Side-chain chemistry at a nanobody interface with a cathepsin propeptide domain

A surface that mixes exposed aromatic rings with amides, a charged arginine and an open stretch of backbone poses a problem of balance: a binder must cover its nonpolar parts while compensating the polar groups for the water they lose. The site studied here was of this kind, formed by helices, loops and a short strand in a cathepsin propeptide inhibitor domain-containing protein from Muscinae flies. All structures and effects on binding were computed, and none was measured.

Target sequence: MATLTDEEWEAYKMQFNKAYADAEEDAMRRKLVDKNKQFVDEHNKKFQAGETTFECGLNHFSDRTPEENQRRFGLRPPRD

Starting nanobody: QVQLQESGGGLVQAGGSLRLSCAASGSISSINSMGWYRQAPGKQRELVAAIFRSGRKNYANSVKGRFTISRDNAANTVYLQMNSLKPEDTAVYYCNVDAMNSRGPFLAYWGQGTQVTVSS

Predicted starting complex, target first:
């Protein structure tokens, strides 16, 4: 099982322009991204083996809790 | 499970048109954006066009005025109308969806790609 290295974590923050308020938040957000990376890595192994037809990856929202994402994007109708 | 169904693409002469489509289905609870990236041989994958949940659209400068992105919200399907095609538009076009999975993660999803070839 892959776990985020320090280098991968810093690369994520650079790629998505993340600046967290303190070390406690940084650690909390890192755990969230690590969990999502594990999902991504397992899925992409299936993609490479031909078991699925799509690849997945991390994005701007991969450092958020499901609750945070649900408040912003949950069951609300599309806007504008 | 999220599923992406891509269609469209192919070979066309310069000045011609093609229409790509991408339908997202499965365990998707919320979509932030849908669109296309493209990758030509020897180049990095680049944004072509995206449509956001708000309805806002973003286009690469190289395709503005020629490509039009649109969305059918009822079917979670996005379309790219590509007009006035040029040889430099030749690339593999990848459907991209940023969405929340109904069981947890908010991730980027990528289709397997569709070849577009524009002959001179």
């Amino acid at each position: 099982m892959a776990t985020l290295t320090d280098e991968e974590w810093e690369a994520y923050k650079m790629q998505f322009n993340k600046a967290y308020a303190d070390a406690e938040e940084d650690a909390m957000r890192r755990k969230l991204v690590d969990k999502n990376k594990q999902f991504v890595d397992e899925h992409n192994k299936k993609f490479q083996a031909g078991e699925t037809t799509f690849e997945c990856g991390l994005n701007h929202f991969s450092d958020r809790t499901p609750e945070e994402n649900q408040r912003r994007f949950g069951l609300r109708p599309p806007r504008d | 499970q999220v599923q992406l169904q891509e269609s469209g693409g192919g070979l066309v002469q310069a000045g011609g048109s093609l229409r790509l489509s991408c339908a997202a289905s499965g365990s998707i609870s919320s979509i932030n954006s849908m669109g296309w990236y493209r990758q030509a041989p020897g180049k990095q994958r680049e944004l072509v066009a995206a449509i956001f949940r708000s309805g806002r659209k973003n286009y690469a400068n190289s395709v503005k005025g020629r490509f039009t992105i649109s969305r059918d919200n009822a079917a979670n399907t996005v379309y790219l109308q590509m007009n006035s095609l040029k040889p430099e538009d030749t690339a593999v076009y990848y459907c991209n969806v940023d969405a929340m999975n109904s069981r947890g993660p908010f991730l980027a999803y990528w289709g397997q790609g569709t070849q577009v070839t524009v002959s001179s």

Residues were numbered sequentially along each chain, without an antibody scheme. In the starting model, the binder's third complementarity-determining region (CDR3) supplied most of the interface. Binder Ala108 and the framework residue Trp110 formed backbone hydrogen bonds with the target strand at Gly57 and Glu55, while CDR1 and CDR2 reached target Phe73. Each round applied substitutions to the best design so far, termed the reference, and was judged against it.

Round 1 introduced Pro105Met in CDR3, where the proline lay against Asn36 and Phe39 of a target helix. The substitution was predicted to be advantageous and entered the reference. Methionine kept the same partners, and the backbone of neighbouring binder Gly104 gained a hydrogen bond to target Asn69. A flexible nonpolar side chain may have suited the aromatic ring, or removing proline may have let the loop settle differently.

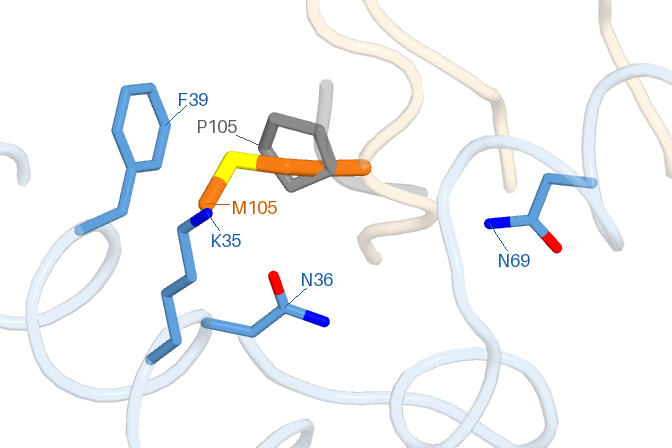
Pro105Met is shown with the old side chain in gray, the new one in orange, and target Lys35, Asn36, Phe39 and Asn69 in blue. Here and below, any dashes link polar atoms that lie close in one sampled model; the text counts only contacts that most of the models share.

In round 2, Arg103Tyr replaced a CDR3 arginine that only grazed target Phe39 and Pro66. The prediction was essentially unchanged, and the reference was retained. Tyrosine rested against Phe39, but this added contact brought no evident benefit.

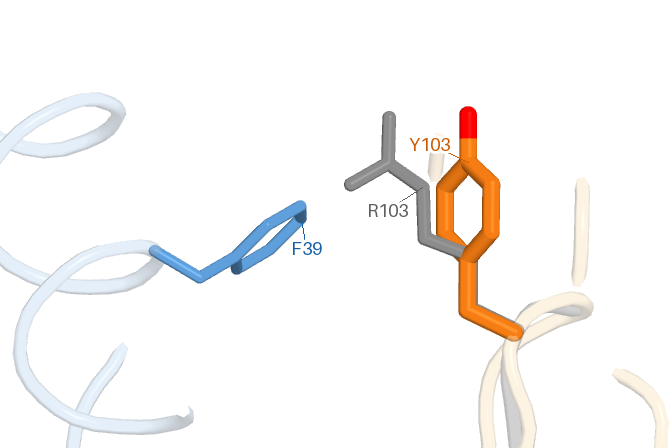
Arg103Tyr is shown beside target Phe39.

Round 3 combined Phe106Arg and Leu107Val in CDR3. The phenylalanine had contacted target Phe61, Asn69 and Phe73, and the leucine Phe39 and Val40, while their backbones hydrogen-bonded to Ser62 and Asn59, respectively. The pair came out behind in the prediction and was dropped. The variant could not be placed reliably on the target, so no contacts were available to explain the loss or assign it to either substitution.

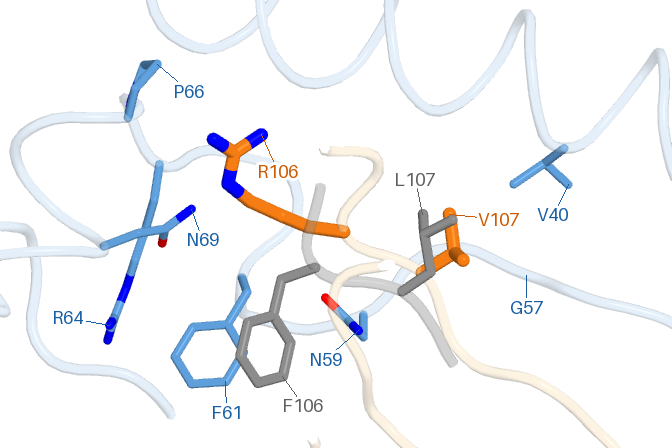
Phe106Arg and Leu107Val are shown with target residues including Val40, Asn59, Phe61 and Asn69.

Round 4 paired Arg53Ser in CDR2 with Phe106Tyr. The arginine had leaned on target Phe73 and Arg76, close to the latter's like charge, and the phenylalanine on Phe61, Asn69 and Phe73. Together the substitutions were predicted to be damaging. Serine merely brushed target Leu75, tyrosine met Asn59, Phe61 and Asn69, and binder Ser30 lost a hydrogen bond to the Phe73 backbone. Withdrawal from Phe73 plausibly outweighed both the relief of charge repulsion and a contact gained between binder Trp110 and target Glu55.

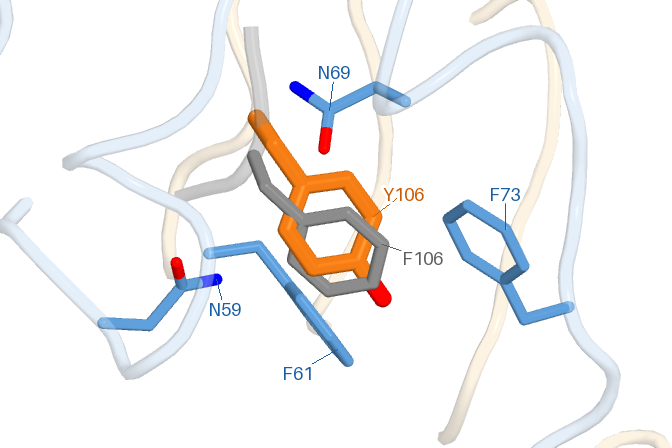
Phe106Tyr is shown among target Asn59, Phe61, Asn69 and Phe73.

Asp98Tyr, in round 5, changed a CDR3 aspartate that lightly touched target Asn59. It came out far behind in the prediction, with no dependable binding geometry. One possible reading was that a large ring found too little room at this position.

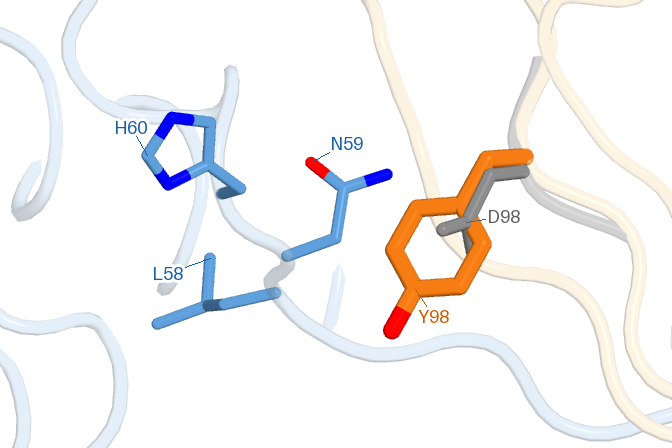
The Asp98Tyr variant is laid onto the earlier design's pose, near target Leu58, Asn59 and His60.

Round 6 joined Asn32Asp in CDR1 to Phe106Asn. Both original residues touched target Phe73, and the phenylalanine also lay against Phe61 and Asn69. This variant came out ahead in the prediction and became the reference. Asp32 contacted Phe61 and formed a salt bridge with target Arg72. Asn106 stayed against Phe61, kept the backbone bond to Ser62, and hydrogen-bonded to Asn69, Arg72 and the Phe61 backbone, although binder Ser30 lost its bond to Phe73. Satisfying the polar groups around these rings appeared to be worth more than covering them with another ring, but the two contributions could not be separated.

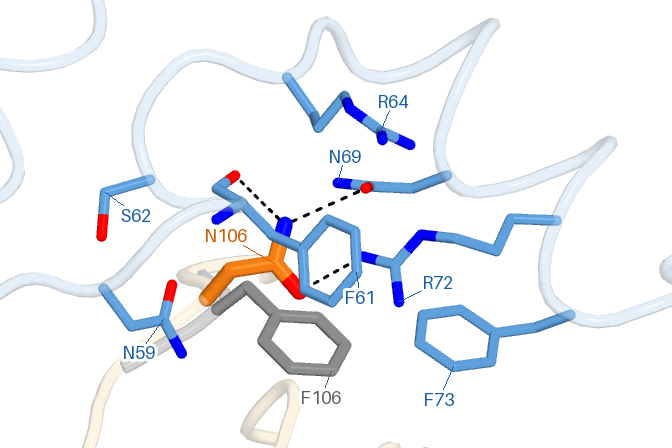
Phe106Asn is shown with target residues including Phe61, Ser62, Asn69 and Arg72.

Round 7 tested Asp98Asn, exchanging the carboxylate that now rested against target Asn59 for an amide of similar size. It was predicted to be tolerated, without a gain, and was not adopted. The asparagine hydrogen-bonded to Asn59, and the level result suggested that the negative charge was dispensable.

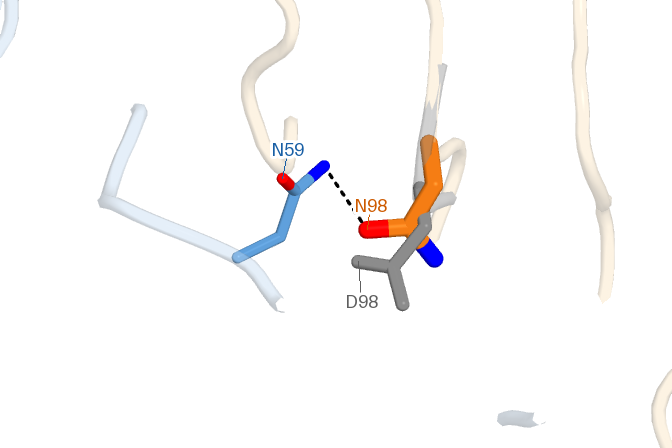
Asp98Asn is shown next to target Asn59.

In round 8, Asp32Met and Asn106His replaced the salt-bridge partner of target Arg72 and the amide bonded to Phe61, Asn69 and Arg72. The combination was predicted to be severely damaging. Both new residues touched Phe61, and histidine preserved the bonds to Ser62 and Asn69, but the links to Arg72 and the Phe61 backbone disappeared. These missing polar interactions were the likely cost.

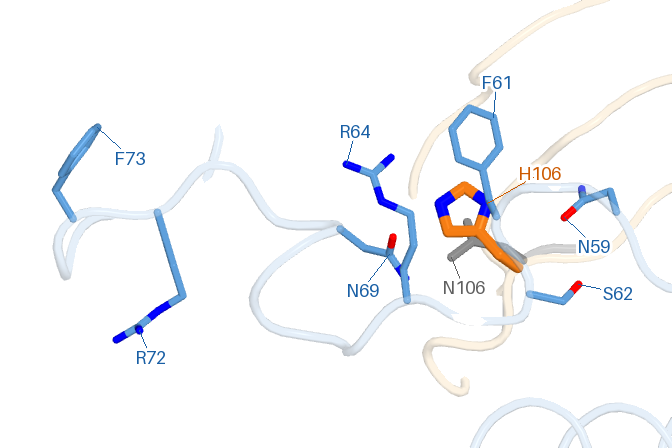
Asn106His is shown amid target residues including Phe61, Ser62, Asn69 and Arg72.

Round 9 made Asp98Ile at the aspartate adjoining target Asn59. The variant fell far behind in the prediction and gave no trustworthy pose. Taken with tyrosine and asparagine, isoleucine suggested that this position needed a small polar side chain and accommodated bulky or nonpolar ones poorly.

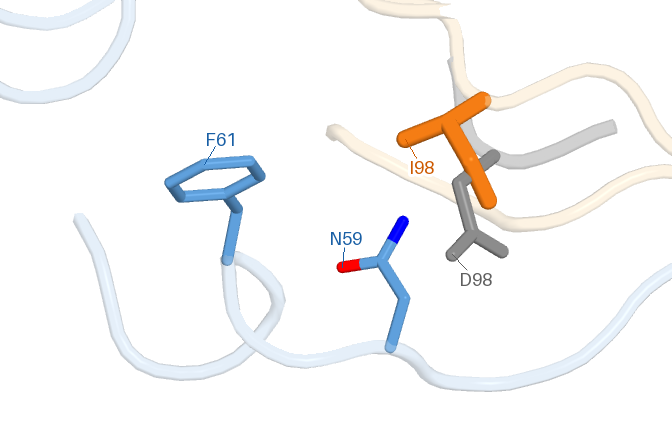
Asp98Ile is shown near target Asn59 and Phe61.

Round 10 brought together Ser30Ala, at a CDR1 residue with no persistent target contact, and Tyr109Phe, at a CDR3 ring lying on target Phe54 and Cys56. The pair was predicted to be tolerated, and the reference stood. Alanine reached target Phe73, while phenylalanine kept the partners of tyrosine, implying that the hydroxyl contributed little.

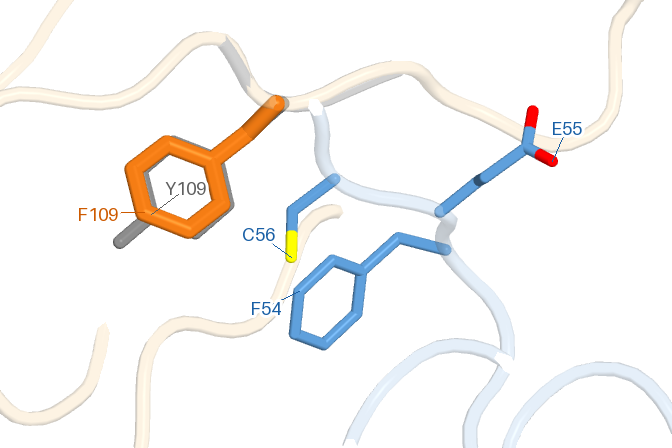
Tyr109Phe is shown alongside target Phe54, Glu55 and Cys56.

Tyr109Gly, in round 11, removed the side chain that covered target Phe54 and Cys56. The prediction placed it far behind. Glycine made only glancing contact with Phe54 and Glu55, and a new contact between binder Ala108 and target Gly57 did not compensate. Since phenylalanine had been accepted, the ring was probably the important feature, although glycine may also have loosened the backbone paired with the target strand.

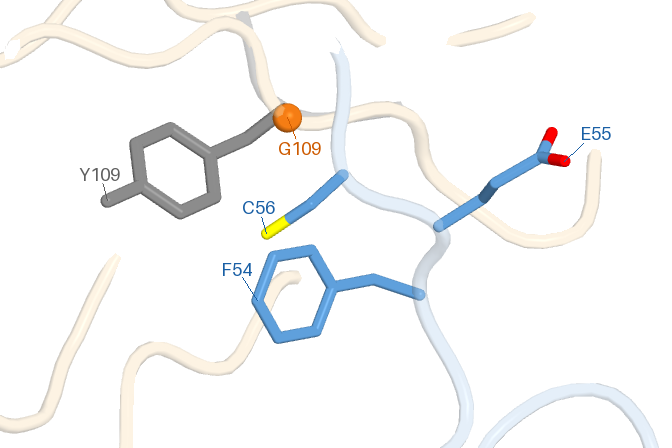
Tyr109Gly is shown with target Phe54, Glu55 and Cys56.

Round 12 combined Asp32Trp with Met100Tyr in CDR3. The aspartate had touched target Phe61 and paired with Arg72, and the methionine had lain against Asn69. The variant came out behind in the prediction. Tryptophan spread across target Phe61, Phe73, Arg76, Pro77 and Pro78, and tyrosine remained at Asn69, but the salt bridge was gone and binder Leu107 lost contact with target Val40. Broader coverage apparently did not repay those losses.

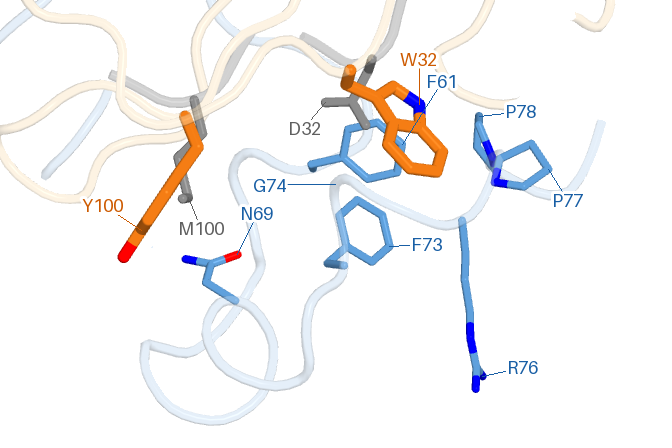
Asp32Trp and Met100Tyr are shown with target residues including Phe61, Asn69, Phe73 and Arg76.

In round 13, Ser30Gly accompanied Asp98Asn. The serine had no stable partner, and the aspartate sat against target Asn59. The pair was predicted to be advantageous, and both substitutions were carried forward. Asn98 again hydrogen-bonded to Asn59, while Gly30 only skimmed target Phe73. Because Asp98Asn alone had been neutral against the same reference, the gain seemed to require the glycine, by itself or in combination. Its contacts did not explain this, though greater backbone freedom in CDR1 was a possibility.

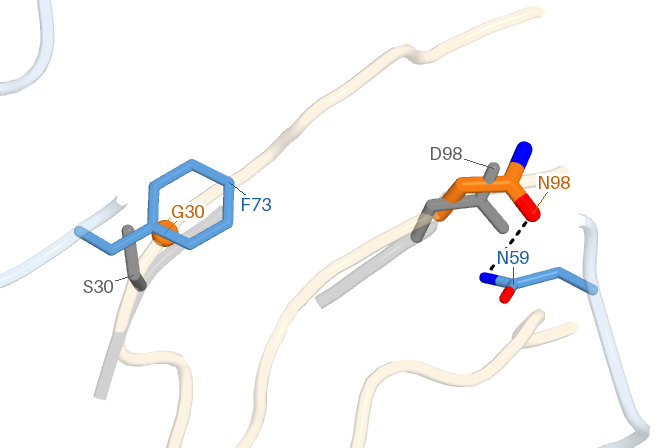
Asp98Asn and Ser30Gly are shown with target Asn59 and Phe73.

Round 14 introduced Asp32Leu and Leu107Val. In the new reference, the aspartate contacted target Phe61 and Phe73 and bridged to Arg72, while Leu107 nestled against target Asn36, Phe39 and Val40. The change was predicted to be strongly damaging. Leu32 touched Phe61, Phe73 and Leu75 but could form no salt bridge, and Val107 kept the former leucine's partners. Binder Met100 and Gly104 both lost hold of target Asn69, although the Asn106 backbone gained a bond to target Asn36. Loss of the charge pair was a likely contributor, and the shorter valine may also have pulled CDR3 out of position.

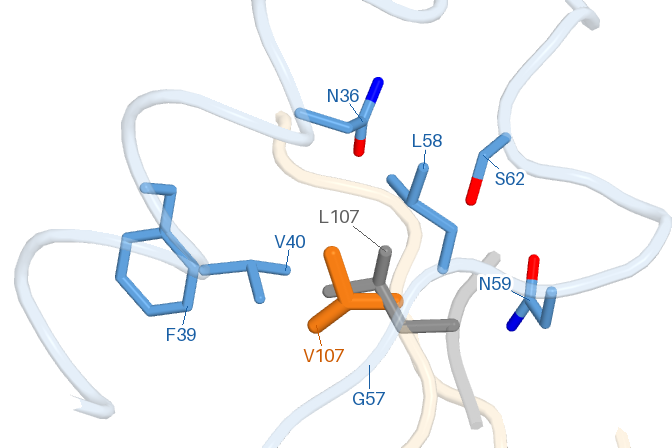
Leu107Val is shown among target residues including Asn36, Phe39, Val40 and Asn59.

Round 15 examined Leu107Tyr alone, at the residue that met target Asn36, Phe39 and Val40 and bonded through its backbone to Asn59. It came out far behind in the prediction. The binder shifted, tyrosine lay against target Phe39, Phe54 and Cys56, and binder Asn106 lost its backbone bond to target Ser62. The ring was probably too large for the space that leucine had filled.

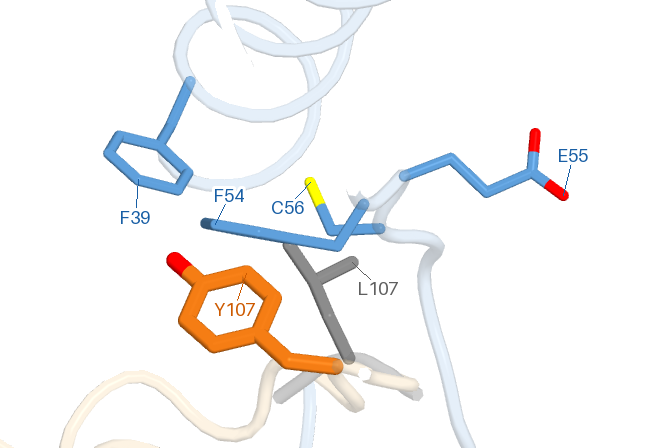
Leu107Tyr is shown with the old binder laid onto the new pose, beside target Phe39, Phe54, Glu55 and Cys56.

Round 16 coupled Gly104Asp with Leu107Pro. The glycine backbone had bonded to target Asn69, and the leucine had combined its helix contacts with the backbone bond to Asn59. These substitutions were predicted to be highly damaging, and no reliable complex emerged. Proline lacks a backbone amide hydrogen and aspartate is more conformationally restricted than glycine, so either could have disrupted the loop.

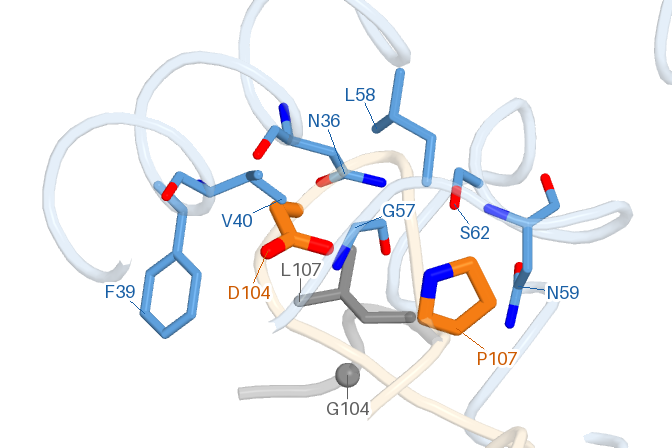
The variant with Leu107Pro and Gly104Asp is laid onto the earlier design's pose, near target Asn36, Phe39, Val40 and Asn59.

In round 17, Ser54Ile altered a CDR2 residue without a lasting target contact, and Tyr109Lys replaced the ring on target Phe54 and Cys56. This variant came out far behind in the prediction, and its placement was uncertain. Putting a charge on a nonpolar patch was a plausible cause, consistent with the other substitutions at position 109, but an effect of the isoleucine could not be excluded.

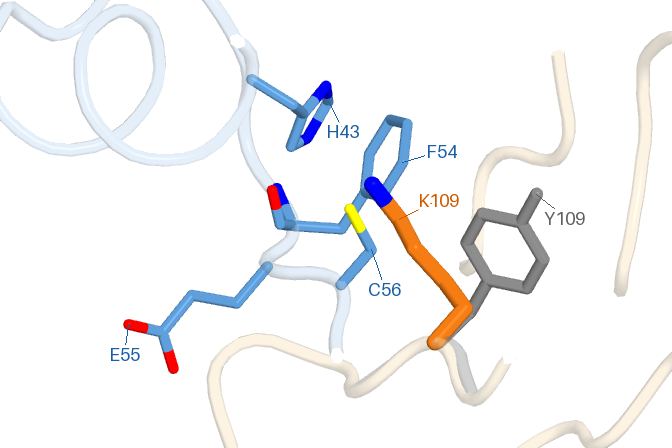
Tyr109Lys is shown with the variant laid onto the earlier design's pose, near target His43, Phe54, Glu55 and Cys56.

The best design overall was the reference established in round 13, carrying Ser30Gly, Asn32Asp, Asp98Asn, Pro105Met and Phe106Asn. It came out far ahead of the starting nanobody in the prediction, and its interface was modelled with confidence.

Final nanobody: QVQLQESGGGLVQAGGSLRLSCAASGSISGIDSMGWYRQAPGKQRELVAAIFRSGRKNYANSVKGRFTISRDNAANTVYLQMNSLKPEDTAVYYCNVNAMNSRGMNLAYWGQGTQVTVSS

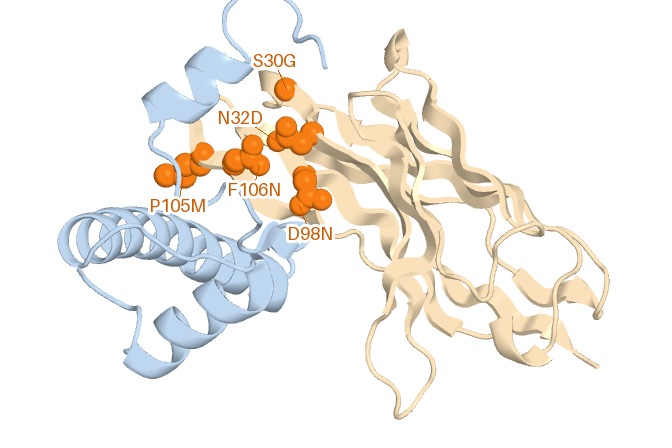
The whole final complex is shown with the target in pale blue, the binder in pale orange, and the side chains that differ from the start as orange spheres.

Taken together, the predictions favored an interface carried by CDR3, with the backbone of binder Ala108 and Trp110 paired to the target strand and nonpolar side chains nearby. These were methionine at binder position 105 against target Asn36 and Phe39, leucine at 107 against those residues and Val40, and an aromatic ring at 109, either tyrosine or phenylalanine, over target Phe54 and Cys56.

Around target Asn59, Phe61 and Arg72, the predictions favored compact polar residues: aspartate at binder position 32 for the salt bridge, asparagine or aspartate at 98, and asparagine at 106, whose hydrogen-bond partners varied between models and were target Asn59 and Ser62 in the final one. Binder Met100 and Gly104 held target Asn69, binder Arg53 covered target Phe73, and glycine at 30 was favored alongside Asn98. The predictions weighed against variants with a nonpolar residue at 32, a bulky or nonpolar one at 98, a replacement for leucine at 107, or no ring at 109, although several of these were tested only in pairs. Added surface contact was not, by itself, a dependable route to better predicted binding.